# Swaps in a minibinder against a Citrus S-protein homolog

The target was an S-protein homolog from Citrus.

Target sequence: MTTLCHFLLFVFITSCFRIGNTIEVNDDQVTQVHVMNALPKDSAPLEIRCNSADANLDAKQLKSGDDYSWSVEEETATYFCEAFWGNKFASWHAFEPPRDANRKTVFWLINENGFFLGYDNSTWVEKSTWETE

Starting binder sequence: SLSAEETVALFEQVLDEHWGEIPAYIREELEEHIEMIRNGKYAELKKTRNFKRLLLAVSKMFGDQ

Modelled complex:
């Protein structure tokens, strides 16, 4: 389907699908954010709470190896997360428009050393670390 | 460490300057803590996990990525 519709491939219209009227649907740029628990097996469960100013995601409890994800429908929104692990806690921006807009996927790897950002699941940059109460 | 007055000023400044950027539950917790501090409970409050966590959350909202 190289040329089915008006400007599908070249305009990247964020919500340009026309229900029922158009044969082809424009692709939206929807970033997927992944939070991956890489903490030691059998350690305390990881609890995360991720919210934007306009959207509250429910708190999630993640077992070691779990991959929690959500779609960022509005790429102008910042998602702020808190993490709790035993007597440790942390906070970080899981999604920031200036940093993360126009990415297909944002990966967060969480381990005992901290919170690591990646876009390709292979190159990691530490962005936050644990505090102990 | 911050005094009670400095902490209230910080929390009020965050609410005033960043209201639309802060998740609603954080805004509510900031307001609750401000009230507790103004009611003379800072010494007790500053020892709690929840206060330390909230202070960290505030600091990270403006920190490096």
């Amino acid at each position: 389907m190289t040329t089915l519709c008006h400007f599908l491939l070249f305009v990247f219209i964020t919500s340009c699908f026309r229900i029922g009227n158009t044969i082809e649907v424009n692709d939206d740029q929807v970033t997927q954010v992944h939070v991956m628990n890489a903490l030691p097996k059998d350690s305390a469960p990881l609890e995360i709470r991720c919210n934007s100013a306009d959207a509250n995601l429910d708190a999630k409890q993640l077992k070691s190896g779990d991959d929690y994800s959500w779609s960022v429908e509005e790429e102008t929104a910042t998602y702020f997360c808190e993490a709790f692990w035993g007597n440790k806690f942390a906070s970080w921006h899981a999604f920031e428009p200036p940093r993360d807009a126009n990415r297909k996927t944002v990966f967060w790897l969480i381990n005992e050393n901290g919170f690591f950002l990646g876009y390709d699941n292979s190159t990691w940059v530490e962005k936050s670390t644990w505090e102990t109460e | 460490s911050l005094s009670a007055e400095e902490t209230v000023a910080l929390f009020e400044q965050v609410l005033d300057e960043h209201w639309g950027e802060i998740p609603a539950y954080i805004r509510e917790e900031l307001e609750e803590h401000i009230e507790m501090i103004r009611n003379g409970k800072y010494a007790e409050l500053k020892k709690t996990r929840n206060f330390k966590r909230l202070l960290l959350a505030v600091s990270k909202m403006f920190g490096d990525q």

All structures and binding effects described here were computed, and none was measured.

## 1. E21M and R49L

On a quick pass, E21M with R49L seemed to hurt predicted binding. In the parent, here the starting design, binder R49 on helix 4 formed a salt bridge with target E133, while E21 on helix 1 only grazed target A53. Both swaps traded charge for a nonpolar side chain. The candidate could not be placed reliably on the target, so neither swap could be singled out, and both were dropped.

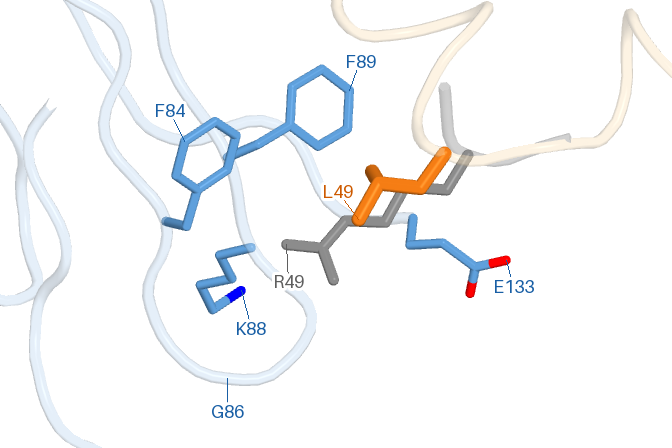
R49L is shown near target F84, F89 and E133, with the old side chain gray, the new one orange and the target's residues blue. Only one of the repeated predictions is pictured each time, with dashes for its possible hydrogen bonds; the text goes by what most predictions agree on, which may be fewer bonds.

## 2. P23R and L56A

Once P23R and L56A were in place, the binder was predicted to hold the target far more loosely. The parent's loop residue P23 had rested on target N51, and L56 on helix 4 against target F89, A90 and E131. No dependable complex emerged. Alanine may have been too short to cover that largely nonpolar patch, or the loop may have missed proline's rigidity. The parent was kept.

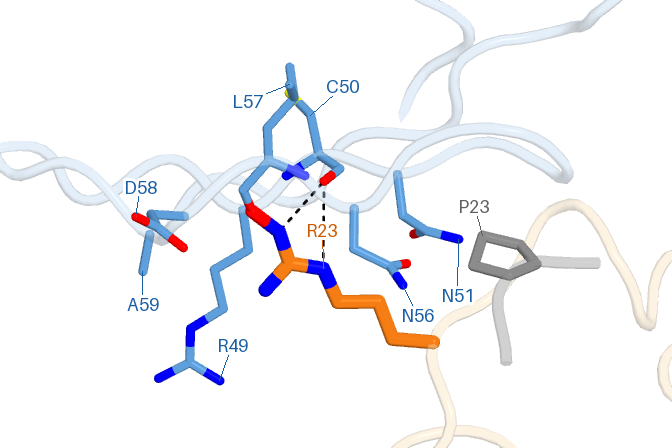
Binder swap P23R is shown with target residues including R49, C50 and N51.

## 3. E29Q and E31L

The sequence containing E29Q and E31L bound the target more tightly in the prediction. Neither helix 2 position made a lasting contact with the target before or after, although binder R49 gained packing against target F84. Removing two negative charges may have helped indirectly, but the contacts did not show how. This candidate became the parent.

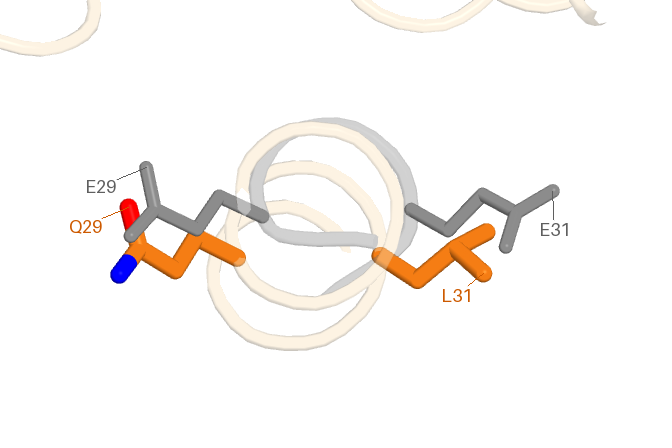
E29Q and E31L are shown, with no target residue near enough to draw.

## 4. R49L and K60I

A quick pass on R49L with K60I suggested a large gain in predicted binding. Binder K60 had touched only target S91, whereas I60 lay against F80, S91, W92 and H93. At binder position 49, leucine gave up arginine's salt bridge to target E133, its hydrogen bond to the G86 backbone and its contact with F84, and instead sat against F89 and E133. Elsewhere, binder P23 reached target F80, and binder M61 lost a backbone hydrogen bond to target H93.

Nonpolar side chains probably suited the aromatic face of the target's strands better than charged ones, though each swap's share was unresolved. Both were carried into the new parent.

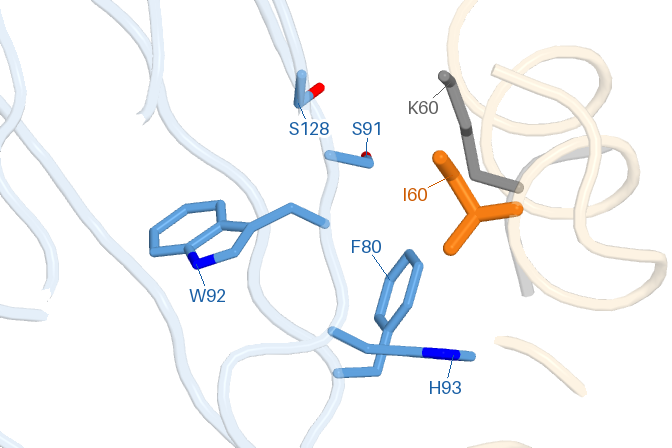
K60I is shown with target F80, S91, W92, H93 and S128.

## 5. A24N, K52R and I60K

With A24N, K52R and I60K introduced, the modelled binder held the target much more loosely. In the parent, A24 had no regular partner, K52 leaned on target F89, and I60 covered the patch around target F80 and W92. The candidate's placement was uncertain. Returning a charge to position 60 was a plausible cause, but the other swaps could have contributed. None was retained.

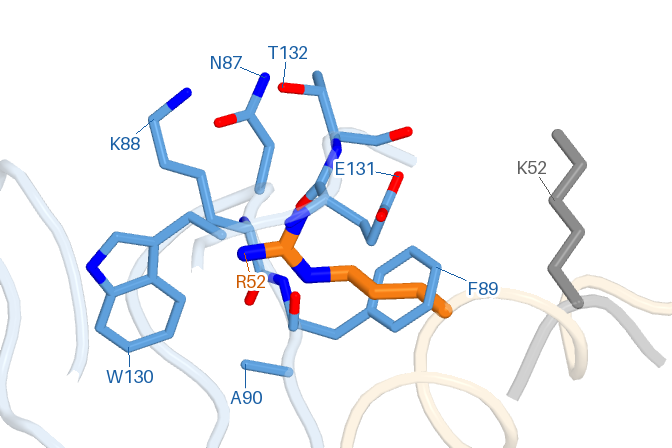
K52R, laid onto the parent's pose, is shown near target K88, F89, E131 and T132.

## 6. I26Q and I60K

The sequence carrying I26Q and I60K was predicted to bind far more loosely. Both of these binder isoleucines had touched target F80, one from helix 2 and the other from helix 4. Polar replacements presumably gave that ring poorer cover, although there was no trustworthy arrangement in which to check. The parent stood.

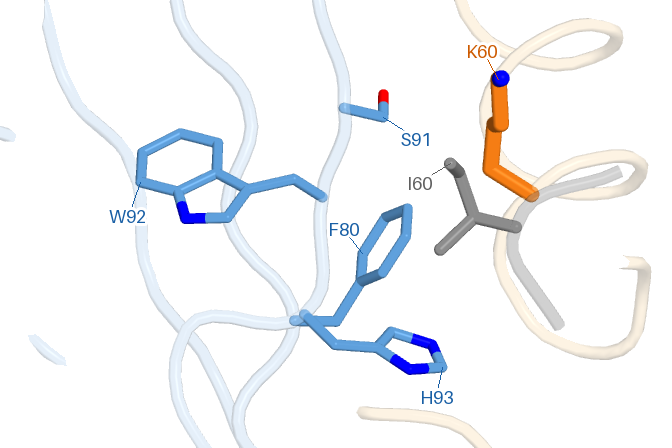
I60K is shown beside target F80, S91, W92 and H93.

## 7. L49R and K52R

At first look, L49R with K52R seemed to hurt predicted binding badly. Binder R49 kept leucine's contacts with target F89 and E133, added F84 and restored the E133 salt bridge. Binder R52 stayed against F89, as lysine had, and added a hydrogen bond to the backbone of target T132.

These added contacts did not explain the loss. One possibility was that stripping water from two nearby arginines cost more than their polar bonds returned. The parent was unchanged.

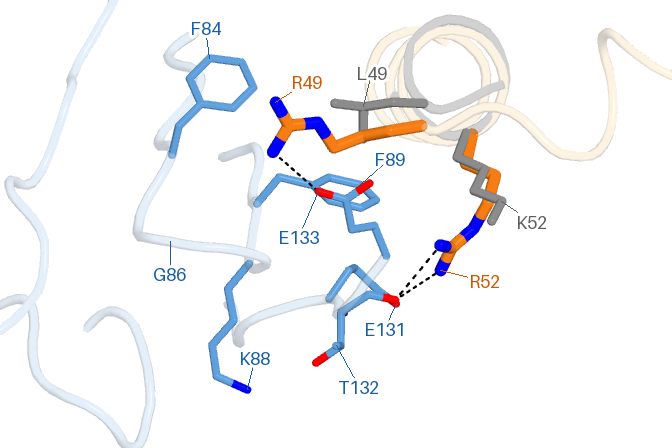
L49R and K52R are shown with target F84, F89, T132 and E133.

## 8. Y25Q, A57I and I60A

After Y25Q, A57I and I60A went in, the binder was expected to bind much more weakly. Its Y25 had lain against target N51 and E82 and hydrogen-bonded to E82, while A57 and I60 both met target F80. No clear binding position was found. Losing the tyrosine ring, crowding position 57 or leaving a gap at 60 could each have spoiled the fit. All three swaps were discarded.

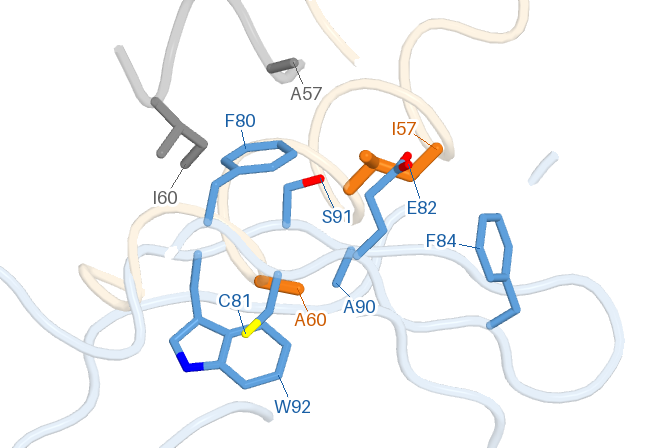
I60A and A57I, overlaid on the parent's pose, are shown near target F80, E82, S91 and W92.

## 9. E21F, R27K and A57V

The sequence with E21F, R27K and A57V bound far more loosely in the computation. Binder E21 had only brushed target A53 and T78, and R27 only A53, but A57 sat directly on target F80. Branched valine may have been too bulky there, as isoleucine may have been in candidate 8. Without a reliable complex or a lone swap, this remained a guess. The parent stayed.

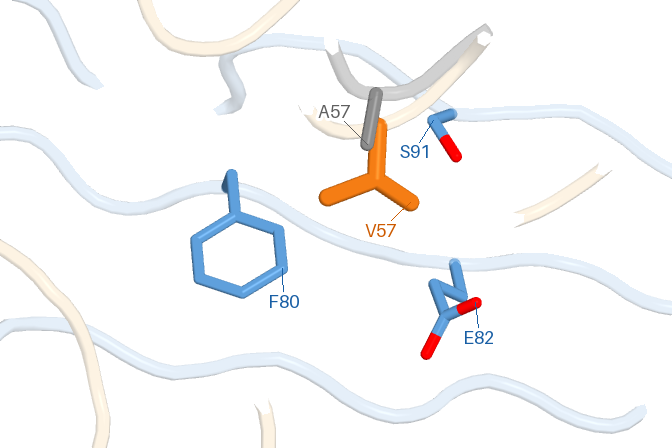
A57V is shown with target F80, E82 and S91.

## 10. L56R and I60R

A quick pass on L56R with I60R pointed to a steep fall in predicted binding. Binder L56 had covered target F89, A90 and S91, and I60, a helical turn away, continued that cover over F80, W92 and H93. The candidate found no convincing placement. Two long, charged side chains were probably ill suited to this aromatic surface, and neither was kept.

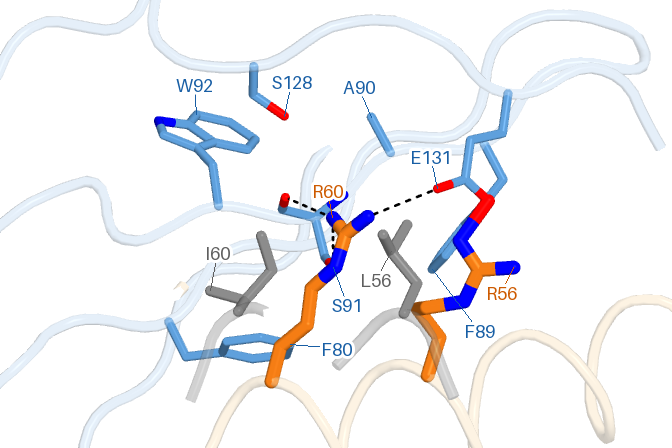
I60R and L56R are shown with target F80, F89, A90, S91 and W92.

## 11. P23F and R53P

Once P23F and R53P were made, the binder's predicted hold was far looser. Its P23 had touched target N51 and F80, and R53 had paired with target E82 while resting on F84. The new contacts could not be established. Proline at 53 could not supply that salt bridge and likely disturbed helix 4, while phenylalanine may have crowded the loop. The parent was retained.

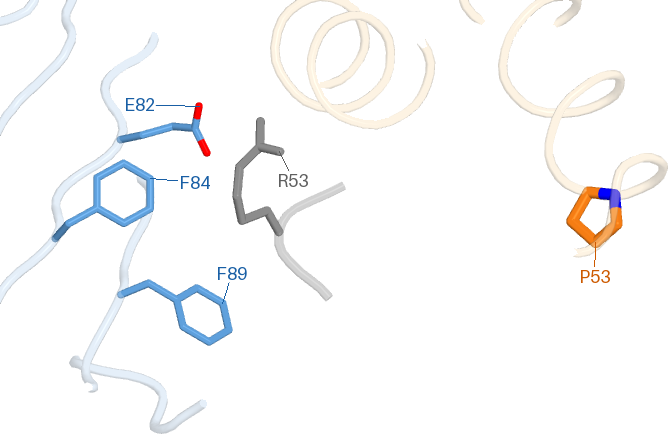
R53P, placed on the parent's pose, is shown with target E82, F84 and F89.

## 12. R27H and K52F

The sequence containing R27H and K52F was computed to bind much more loosely. Binder R27 had just skimmed target A53, and K52 had lain along target F89. Phenylalanine might have seemed a natural partner for that ring, yet no credible complex resulted. The old contacts did not account for so large a loss. Both swaps were set aside.

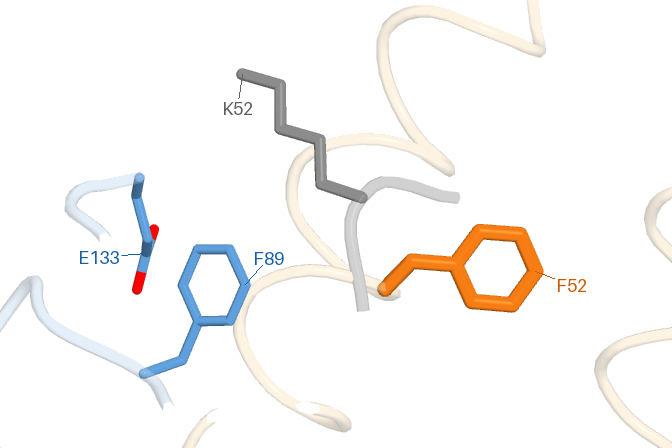
K52F, superimposed on the parent's pose, is shown with target F89 and E133.

## 13. H18R, G20D and Q29E

On a quick pass, H18R, G20D and Q29E together seemed to help predicted binding. Binder positions 18 and 29 had no consistent target contact either way, and D20 grazed target A53 just as glycine had. These contacts left the gain unexplained, though replacing a flexible glycine might have steadied helix 1. The candidate became the parent, undoing E29Q while keeping E31L.

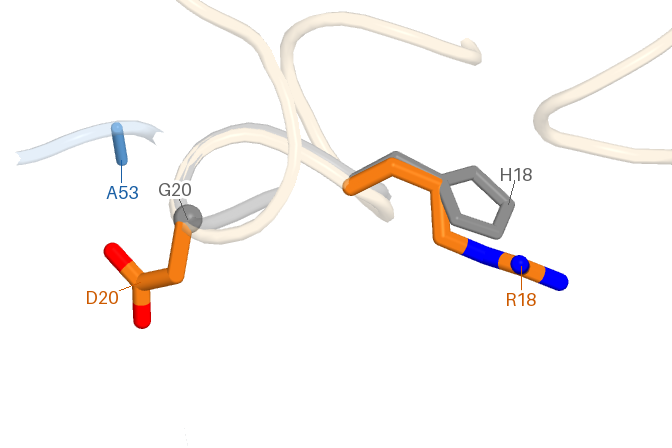
G20D and H18R are shown with target A53.

## 14. E21R, Y25E and R53Q

With E21R, Y25E and R53Q installed, the binder was predicted to bind far more loosely. In the parent, E21 touched target T78, and Y25 lay against target R49, N51 and E82. Target E82 received both a hydrogen bond from Y25 and a salt bridge from binder R53, which also met target F84 and F89.

No reliable arrangement was obtained. Removing the positive partner of E82 while putting a negative charge nearby plausibly turned attraction into repulsion. The parent remained.

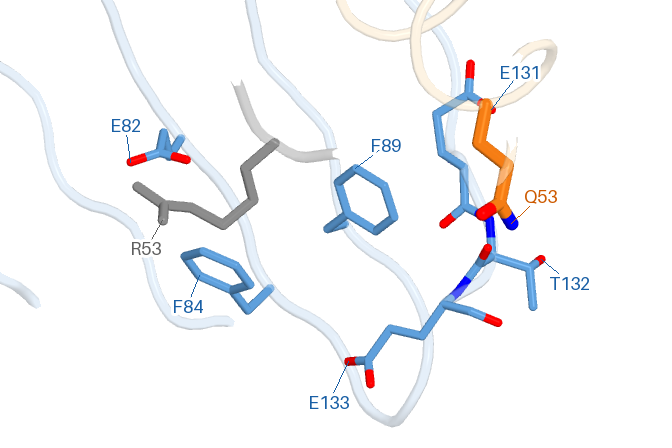
R53Q, laid onto the parent's pose, is shown near target E82, F84 and F89.

## 15. I26V and I60K

The sequence bearing I26V and I60K bound more loosely in the prediction. Binder V26 preserved isoleucine's contact with target F80. K60 kept target S91 and gained a hydrogen bond to S128, but lost F80, W92 and H93. Binder L56 also traded target S91 for E131, and binder P23 picked up target S52. The new hydrogen bond apparently did not repay the lost aromatic packing, although the smaller valine may have cost something too. The parent was kept.

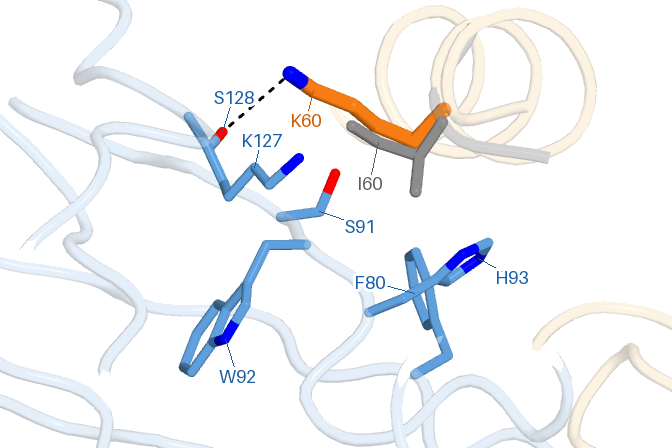
I60K is shown among target F80, S91, W92, H93 and S128.

## 16. E21Y, K52I and Q65H

A first look at E21Y, K52I and Q65H suggested heavy damage to predicted binding. Binder E21 had rested on target T78 and K52 on target F89, while the terminal Q65 scarcely reached target H93 and E96. The candidate's position was too uncertain to reveal a cause, though it shared the loss of K52 with candidates 5, 7 and 12. No swap was carried forward.

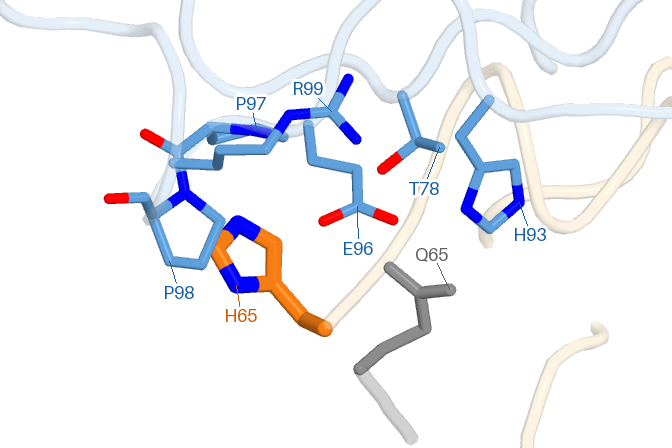
Q65H, overlaid on the parent's pose, is shown near target T78, H93 and E96.

## 17. I26H, L49R and I60K

Once I26H, L49R and I60K were in place, the modelled binder bound far more loosely. Binder H26 still touched target F80 and now hydrogen-bonded to E82, while binder Y25 lost its bond to E82 and bonded to the target's R49 instead. The binder's own R49 traded target F89 for F84 and a hydrogen bond to the G86 backbone, staying against E133. K60 kept target F80 and S91 but lost W92 and H93.

Binder P23 also left target F80, and binder K52 left F89. Thinner cover of the aromatic residues seemed to outweigh the new polar bonds, and the parent stood.

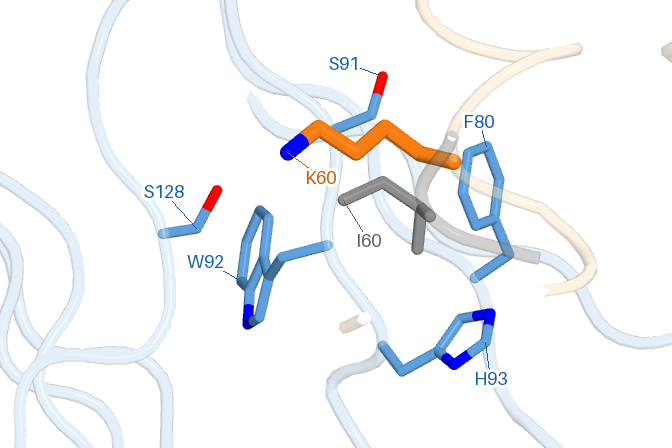
I60K is shown next to target F80, S91, W92, H93 and S128.

## The final design

Candidate 13 was the best overall, with a confidently modelled interface and far better predicted binding than the start. It differed from the starting design by H18R, G20D, E31L, R49L and K60I.

Final binder sequence: SLSAEETVALFEQVLDERWDEIPAYIREELLEHIEMIRNGKYAELKKTLNFKRLLLAVSIMFGDQ

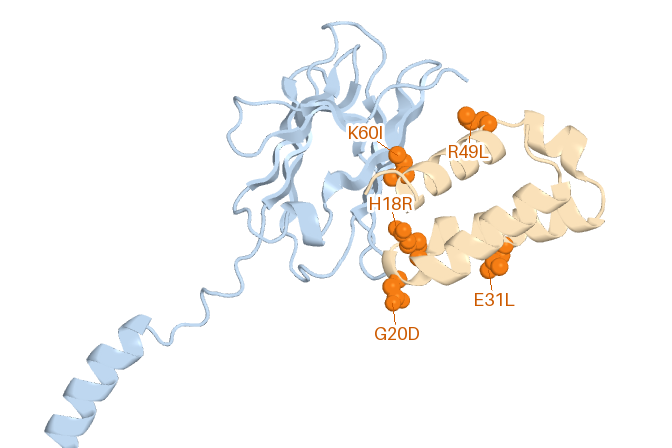
The whole final complex is shown with the target pale blue, the binder pale orange and the side chains that differ from the start as orange spheres.

## What this target wanted from a binder

The predictions favored a nonpolar stripe on binder helix 4 laid across the target's strands: L49 and L56 at target F89, and I60 over target F80, S91, W92 and H93. Binder P23, I26, M61 and a small A57 completed the cover around F80. Beside this patch, they favored tyrosine at binder 25 and arginine at 53, giving target E82 a hydrogen bond and a salt bridge, along with lysine at 52 against target F89.

Because swaps always came in groups, these preferences were inferences. The predictions disfavored candidates with positive charge at binder 56 or 60, alanine in either place, extra bulk at 23 or 57, polar residues at 26, proline within helix 4, or any tested replacement of Y25, K52 or R53. Above all, they favored keeping the target's aromatic rings covered over adding polar bonds at the expense of that cover.